# Side-chain choices in a minibinder against a Sphingomonas DUF6916 protein

The starting design was a helical minibinder of 90 residues with no well-defined position on its target, a DUF6916 domain-containing protein from Sphingomonas. The target sequence may represent just one domain of that protein. Nothing was assayed, so every structure and every effect on binding here is a model's prediction.

Target: MTALRFSHFIAGTVYTVSSGDQAWPLALDKVQPLSDSGREGGSFRLEFLGPADPVLPQATYSFSNSDATQDIFIVPVGREGGGIRYEAVFY

Starting binder: MSKEEKVKKKMIEVEGLSESQADRVLKAQFFYEFLFRSLQFLKKRGFKEENIEEMYKNLEKADKNGQGPKLSKEESIALLKALIKILESQ

Computed backbone of the complex, before any changes:
């Protein structure tokens, strides 16, 4: 598996985030490079906004758009603007 | 006492890590802060300590997926328990 880099992610992209037979739209709001940890592909944080309900539990989900599909571990971190904010950290 | 100092103290004194293990864990500042924010949110929704093993399994998958720091199981569980104890004291 090729290591994901922050440059693979474009803020504003809406992903279909799925687990089993269920899917939810999450919009990528922020891409933030982080201090070097030695990770192949660099260290970075992604922030997503999703629907107010349901709150997706901490887990790895399939993120897909027209270009690619990848598995990303996310956690919910708070409510914002009528929805839920999620973070993914590659560190 | 800062949050970092509280976390370190709990990992050593309550969860049994060595000081060098605790220092190594704390170098992953963005990662443990990420976990703490998620735990704060989940506590408001009824998160309980019995869910730690499930949470560790998710972190183990994230590590294999290239998303987390290389922490041992002992280090990861000590961190999670320390963070939860700090949240419970608030």
């Amino acid at each position: 598996m090729t290591a994901l880099r922050f440059s693979h992610f474009i803020a504003g992209t809406v992903y279909t985030v799925s687990s089993g037979d269920q899917a939810w739209p999450l919009a990528l709001d922020k891409v933030q490079p982080l201090s070097d940890s030695g990770r192949e592909g660099g260290s970075f944080r992604l922030e997503f906004l999703g629907p107010a309900d349901p709150v997706l539990p901490q887990a790895t989900y399939s993120f897909s758009n027209s270009d690619a599909t990848q598995d990303i571990f996310i956690v919910p971190v708070g409510r914002e603007g009528g929805g839920i904010r999620y973070e993914a950290v590659f560190y | 006492m800062s949050k970092e100092e509280k976390v370190k103290k709990k990992m050593i004194e309550v969860e049994g890590l060595s000081e060098s293990q605790a220092d190594r864990v704390l170098k992953a500042q963005f990662f443990y802060e990420f976990l703490f924010r998620s735990l704060q949110f989940l506590k408001k929704r009824g998160f309980k300590e019995e869910n730690i093993e499930e949470m560790y399994k998710n972190l183990e998958k994230a590590d294999k997926n290239g998303q987390g720091p290389k922490l041992s199981k002992e280090e990861s569980i000590a961190l999670l328990k320390a963070l939860i104890k700090i949240l419970e004291s608030q």

Each variant was made from the incumbent, meaning the best design up to that point, and compared with it. All substitutions are in the binder.

## Helix 3, helix 4 and the loop around Q67

The F31→V + L42→K variant was predicted to engage the target about as strongly as the starting design did. Both substitutions were in helix 3, one shrinking an aromatic side chain and the other replacing a hydrophobic one with a charge. Neither design had a reliable placement, so there were no contacts to compare, and the start remained the incumbent.

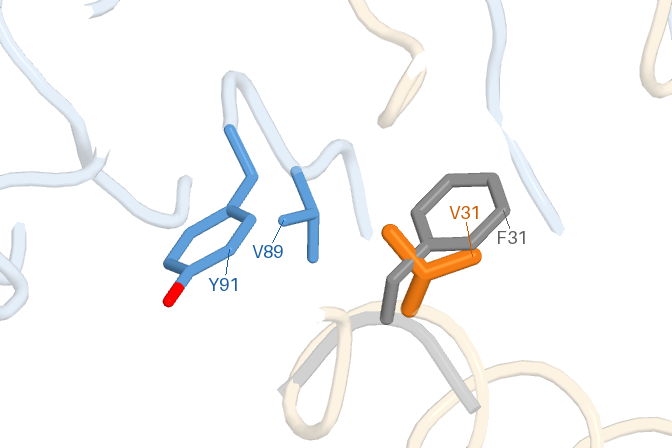
F31→V with target V89 and Y91, showing the old side chain in gray, the new one in orange and target residues in blue, as in all the close-ups. The close-ups each come from a single predicted structure, whose polar contacts are dashed; the text counts only contacts that most of the models share.

With L59→R + Q67→M, the complex was expected to be less stable. This put a positive charge at a hydrophobic position in helix 4 and removed a hydrogen-bonding amide from a loop. The binder's position stayed uncertain, and the pair could not show which substitution was responsible.

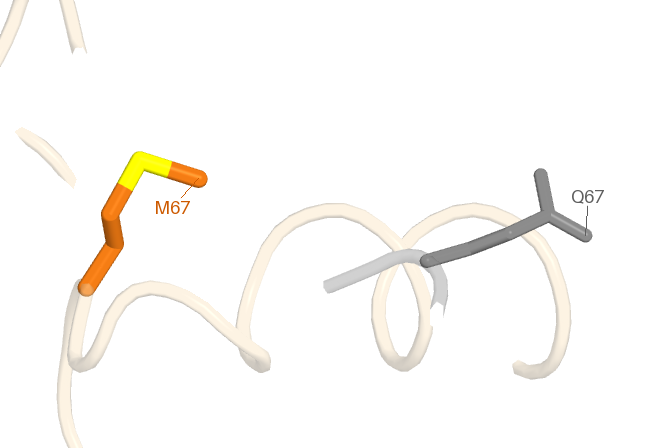
Q67→M, with the old binder overlaid on the new pose and no target residue near enough to draw.

S38→R + Q67→L was a predicted loss for binding. A small hydroxyl side chain in helix 3 became long and charged, while the loop glutamine again became nonpolar. No trustworthy contacts emerged to explain the result.

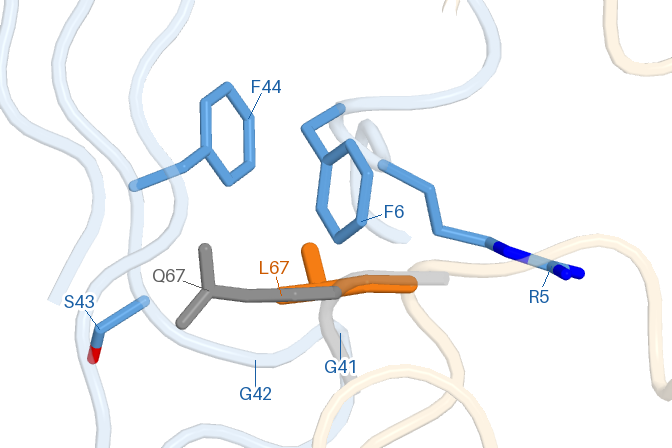
Q67→L with target R5, F6 and G41 to F44, the old binder overlaid on the new pose.

Q67→M alone left the modelled hold on the target looser than the incumbent's. Methionine has roughly the reach of glutamine but lacks its hydrogen-bond donor and carbonyl. That suggested the amide was useful, although the pose was too uncertain to identify a partner.

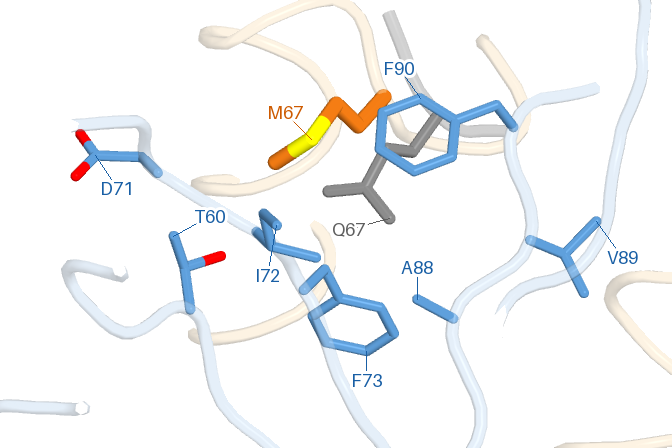
Q67→M with target residues including I72, F73, V89 and F90.

The L59→Q variant was predicted to engage the target less strongly than the incumbent did. Like the earlier arginine, glutamine made this helix 4 position polar. Leucine may have been supporting the binder's fold or a hydrophobic contact, but without a settled pose the two could not be told apart.

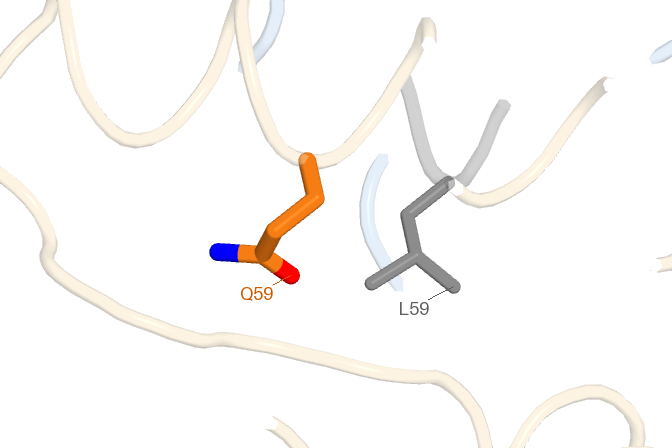
L59→Q, with the old binder overlaid on the new pose and no target residue within drawing range.

With F30→L + L42→A + Q67→D, the computed complex was less stable. Two hydrophobic side chains in helix 3 shrank, and the loop amide became a shorter, negatively charged group. The placement was still unresolved, so no single substitution could be blamed.

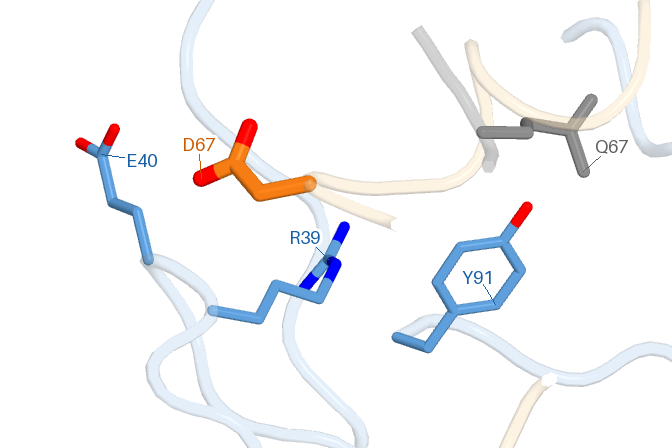
Q67→D with target R39, E40 and Y91, the old binder overlaid on the new pose.

F34→W + N58→Q + G66→Y was a loss for predicted binding. All three added bulk, in helix 3, helix 4 and the loop respectively, and replacing glycine also restricted the backbone. Crowding was a possible cause, but there were no dependable contacts to check it against.

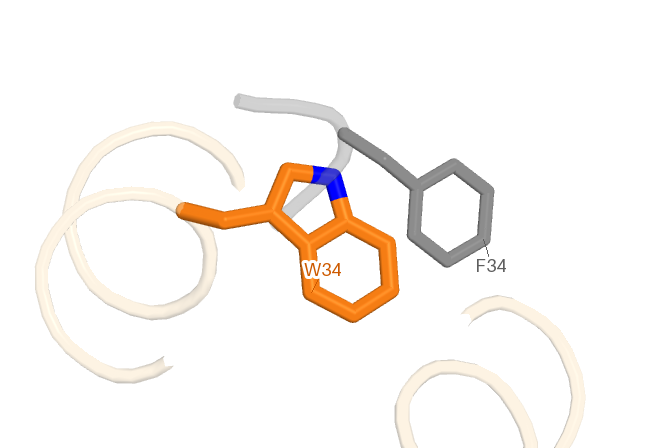
F34→W, with the old binder overlaid on the new pose and no target residue close enough to show.

F30→R + S38→N + M55→I loosened the predicted hold. It introduced a charge and an amide into helix 3, plus a β-branched residue into helix 4. This variant did not settle on the target either, leaving the result unexplained and the starting design still the incumbent.

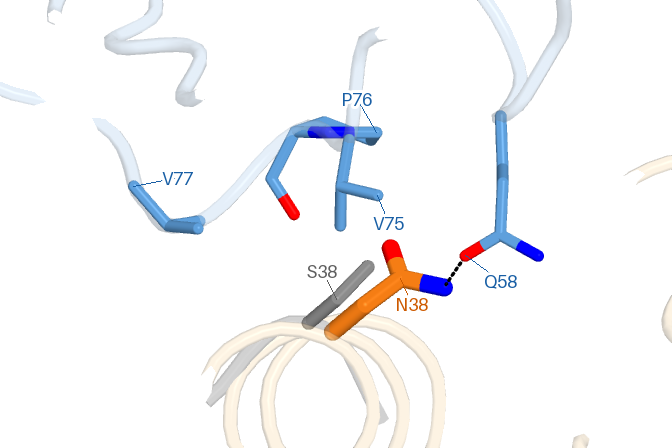
S38→N with target Q58, V75, P76 and V77.

## Helix 3 and its surroundings on the target's strands

The F34→A variant was predicted to engage the target more strongly than the incumbent did, and it took over that role. The binder now had a defined pose, with A34 in helix 3 lightly brushing target V75, V77, E87 and V89. Such light contact seemed unlikely to supply much binding itself. More plausibly, removing the ring let the helix lie against the strands, which would also fit the earlier result for the variant containing tryptophan here.

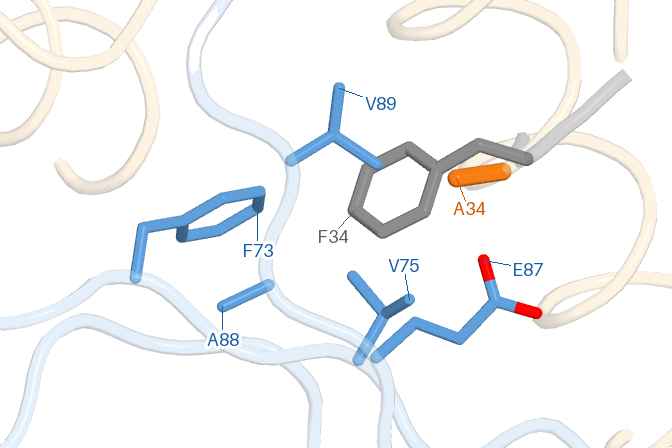
F34→A with target F73, V75, E87, A88 and V89.

With F41→R, the complex was expected to be far less stable. Binder F41, further along helix 3, had rested against target P76, V77, G78, R79 and I84, and with arginine the defined pose disappeared. A flat hydrophobic ring probably suited this largely nonpolar patch, whereas arginine would have brought a positive charge close to target R79.

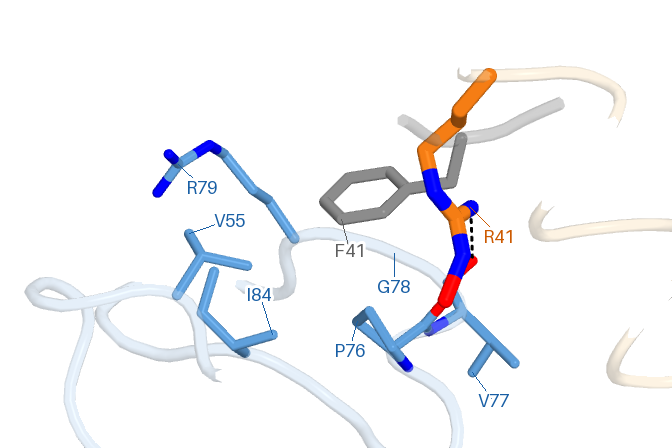
F41→R with target V55, P76 to R79 and I84.

F31→T was a predicted gain for binding and was carried forward alongside A34. The phenylalanine had leaned on target F73 and V89, while the threonine only grazed V89 and Y91. These reduced contacts did not explain the gain. A smaller residue may have eased the seating of helix 3, though the similarly sized valine had brought no clear benefit when paired with K42 in the starting design.

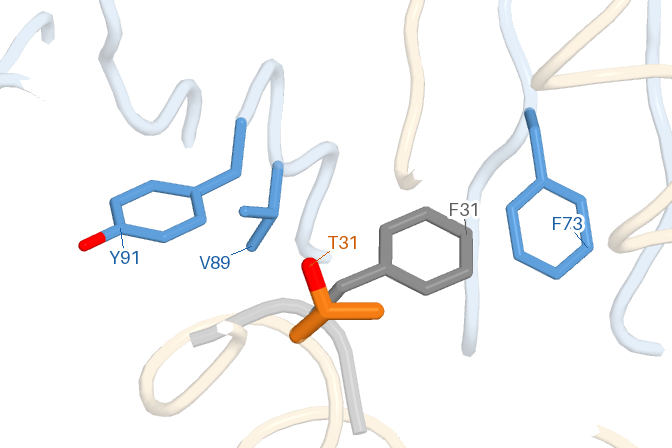
F31→T with target F73, V89 and Y91.

S38→A + L42→S + Q67→N left the modelled hold far looser. In the incumbent, binder S38 had touched target V75 and hydrogen-bonded to the backbone of P76, which binder L42 also contacted. Binder Q67 had lain against target F73 and F90, hydrogen-bonded to the backbone of F73 and V89, and made a main-chain hydrogen bond with Y91.

The variant had no reliable pose. Alanine lacks the hydroxyl, serine offers little hydrophobic surface, and asparagine may be too short to reach glutamine's partners. Any of these could have contributed.

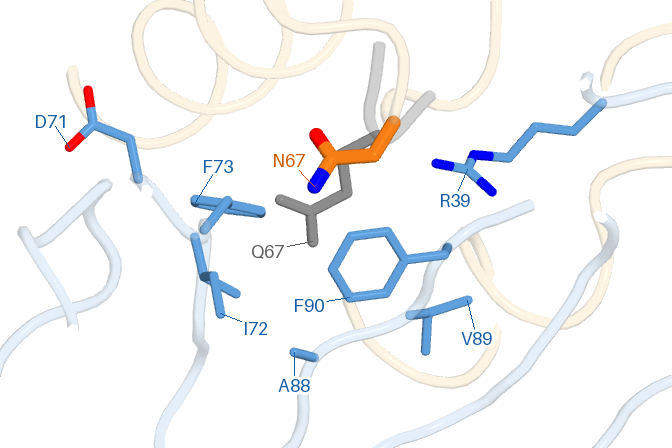
Q67→N with target residues including F73, V89 and F90, the variant overlaid on the earlier design's pose.

The L35→R + F41→L variant was predicted to engage the target far less strongly than the incumbent did. Binder L35 in helix 3 had only skimmed target Q58 and V75, while F41 had covered target V55 and the stretch from P76 to R79. The placement became uncertain again. Leucine may have been a poor substitute for a flat ring, but the new charge at position 35 could also have been responsible.

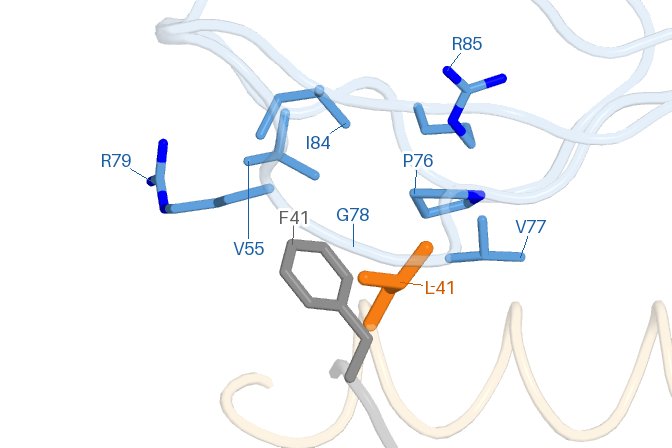
F41→L with target V55, P76 to R79, I84 and R85, the variant overlaid on the earlier design's pose.

With F41→Y + L59→I, the computed complex was far less stable. Binder F41 had occupied that same patch and L59 had pressed against target F73, but the variant could not be placed with confidence. Tyrosine adds a hydroxyl that needs room and a partner, and isoleucine branches closer to the helix backbone than leucine does. Both substitutions look conservative, and their effects were not separated.

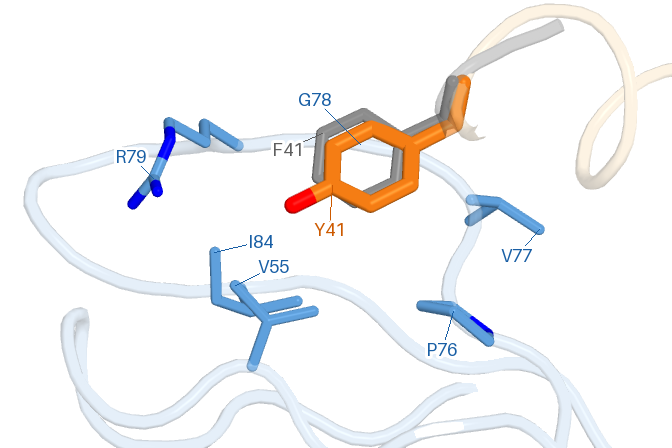
F41→Y with target V55, P76 to R79 and I84.

K27→I + L42→I was a large predicted loss for binding. Binder K27 in helix 2 had made glancing contact with target Y91, and L42 had sat against target P76. Those modest contacts did not account for the loss of a defined pose that followed. Two new β-branched residues might have disturbed the helices.

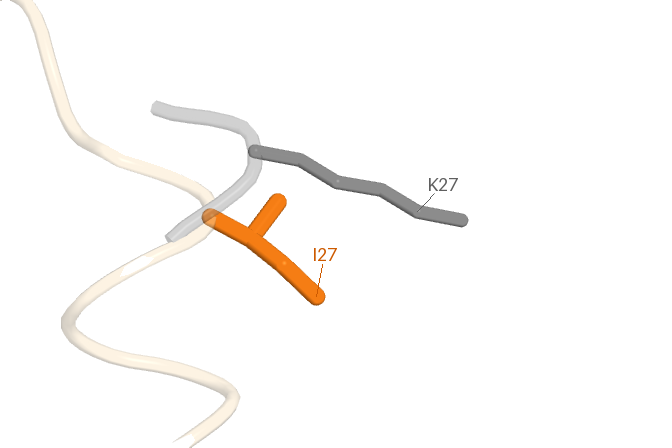
K27→I, with no target residue near enough to draw.

F41→W left the predicted hold far looser than the incumbent's. Tryptophan kept phenylalanine's contacts with target V55 and P76 to R79, and also reached I84. Elsewhere, binder Q67 gained contact with target I72 but lost its main-chain hydrogen bond to Y91. The larger ring may have shifted the binder at the expense of the loop, so touching more of the target did not mean a better fit.

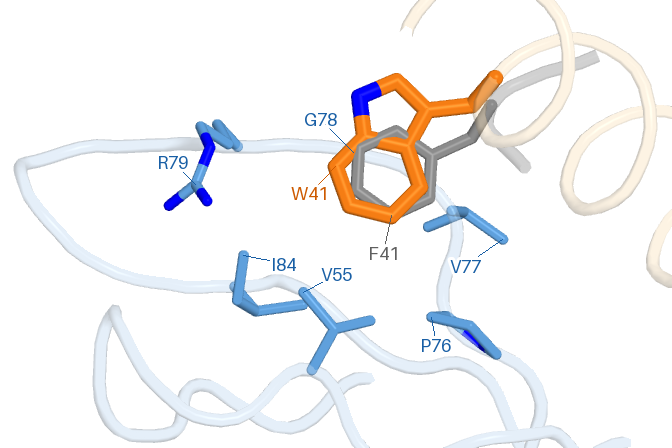
F41→W with target V55, P76 to R79 and I84.

## The ends of helix 3 and the binder's loops

The F30→D + K48→P variant was predicted to engage the target more strongly than the incumbent did, and both substitutions were kept. Binder F30, near the start of helix 3, had contacted target L34 and Y91. Aspartate retained L34, gave up Y91 and formed a salt bridge with target R45.

Loop position 48 had no persistent target contact as either lysine or proline, but its neighbor F47 now reached target V55. Charge pairing was a plausible benefit, as was a loop stiffened by proline, and neither substitution was tested alone.

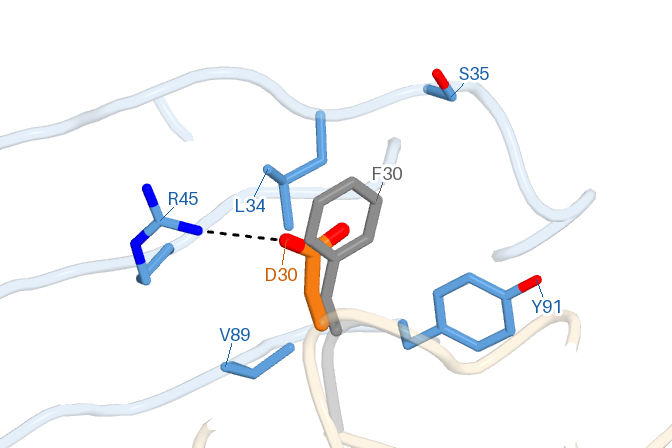
F30→D with target L34, S35, R45, V89 and Y91.

With R45→N + F47→L + S72→T, the complex was expected to be more stable, and all three were kept. The binder's own R45, at the far end of helix 3, had lain against target R79, putting two positive charges close together. Asparagine hydrogen-bonded to R79 instead. In the loops, binder L47 preserved the contact with target V55, and position 72 had no lasting target contact before or after.

Binder F41 also regained a contact with target V55 seen in an earlier incumbent, and binder N58 gained a hydrogen bond to target Q58, while binder L42 left target P76. Relief of charge repulsion was the most natural reading, though the credit belonged to the three substitutions together.

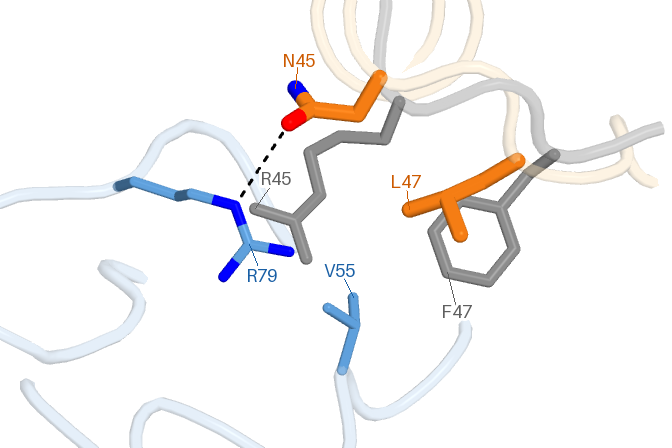
R45→N and F47→L with target V55 and R79.

## The whole interface

That variant was the best overall, with a confidently modelled interface and predicted binding far better than the start's. It carried F30→D + F31→T + F34→A + R45→N + F47→L + K48→P + S72→T.

Final binder: MSKEEKVKKKMIEVEGLSESQADRVLKAQDTYEALFRSLQFLKKNGLPEENIEEMYKNLEKADKNGQGPKLTKEESIALLKALIKILESQ

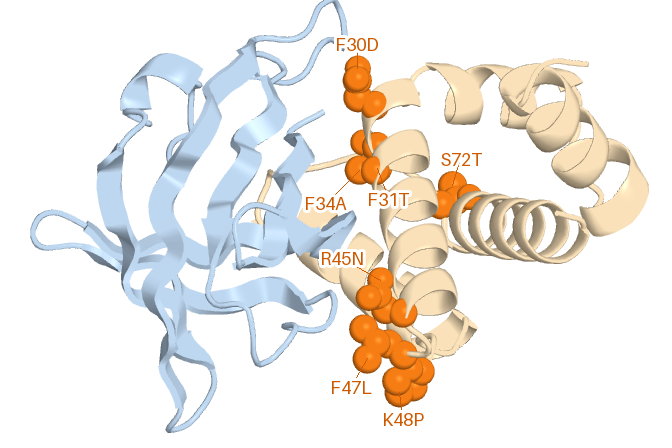
The final complex, with the target in pale blue, the binder in pale orange and side chains that differ from the start as orange spheres.

The predictions favored a helix lying close along the target's strands, with alanine at binder position 34 and threonine at 31. At 41 they favored phenylalanine against target V55 and P76 to R79. Arginine and tryptophan each did far worse there, as did the combinations containing leucine or tyrosine.

Backbone hydrogen bonds also helped define the modelled interface. Binder S38 bonded to target P76, and Q67 to target F73, V89 and Y91. Every variant replacing either residue fared worse, though only Q67→M was isolated. In helix 4, binder N58 bonded to target Q58 and, with A62, contacted target F73, while leucine was preferred over glutamine at binder position 59.

Around this center, the favored designs complemented the target's charges: binder D30 paired with target R45, the unchanged binder R37 with target E87, and neutral binder N45 with target R79. Most of that evidence came from combined substitutions. On these predictions, the things to avoid are bulk at binder positions 31 and 34, a change of ring at 41, loss of the amide at 67 and, more tentatively, a positive charge facing target R79.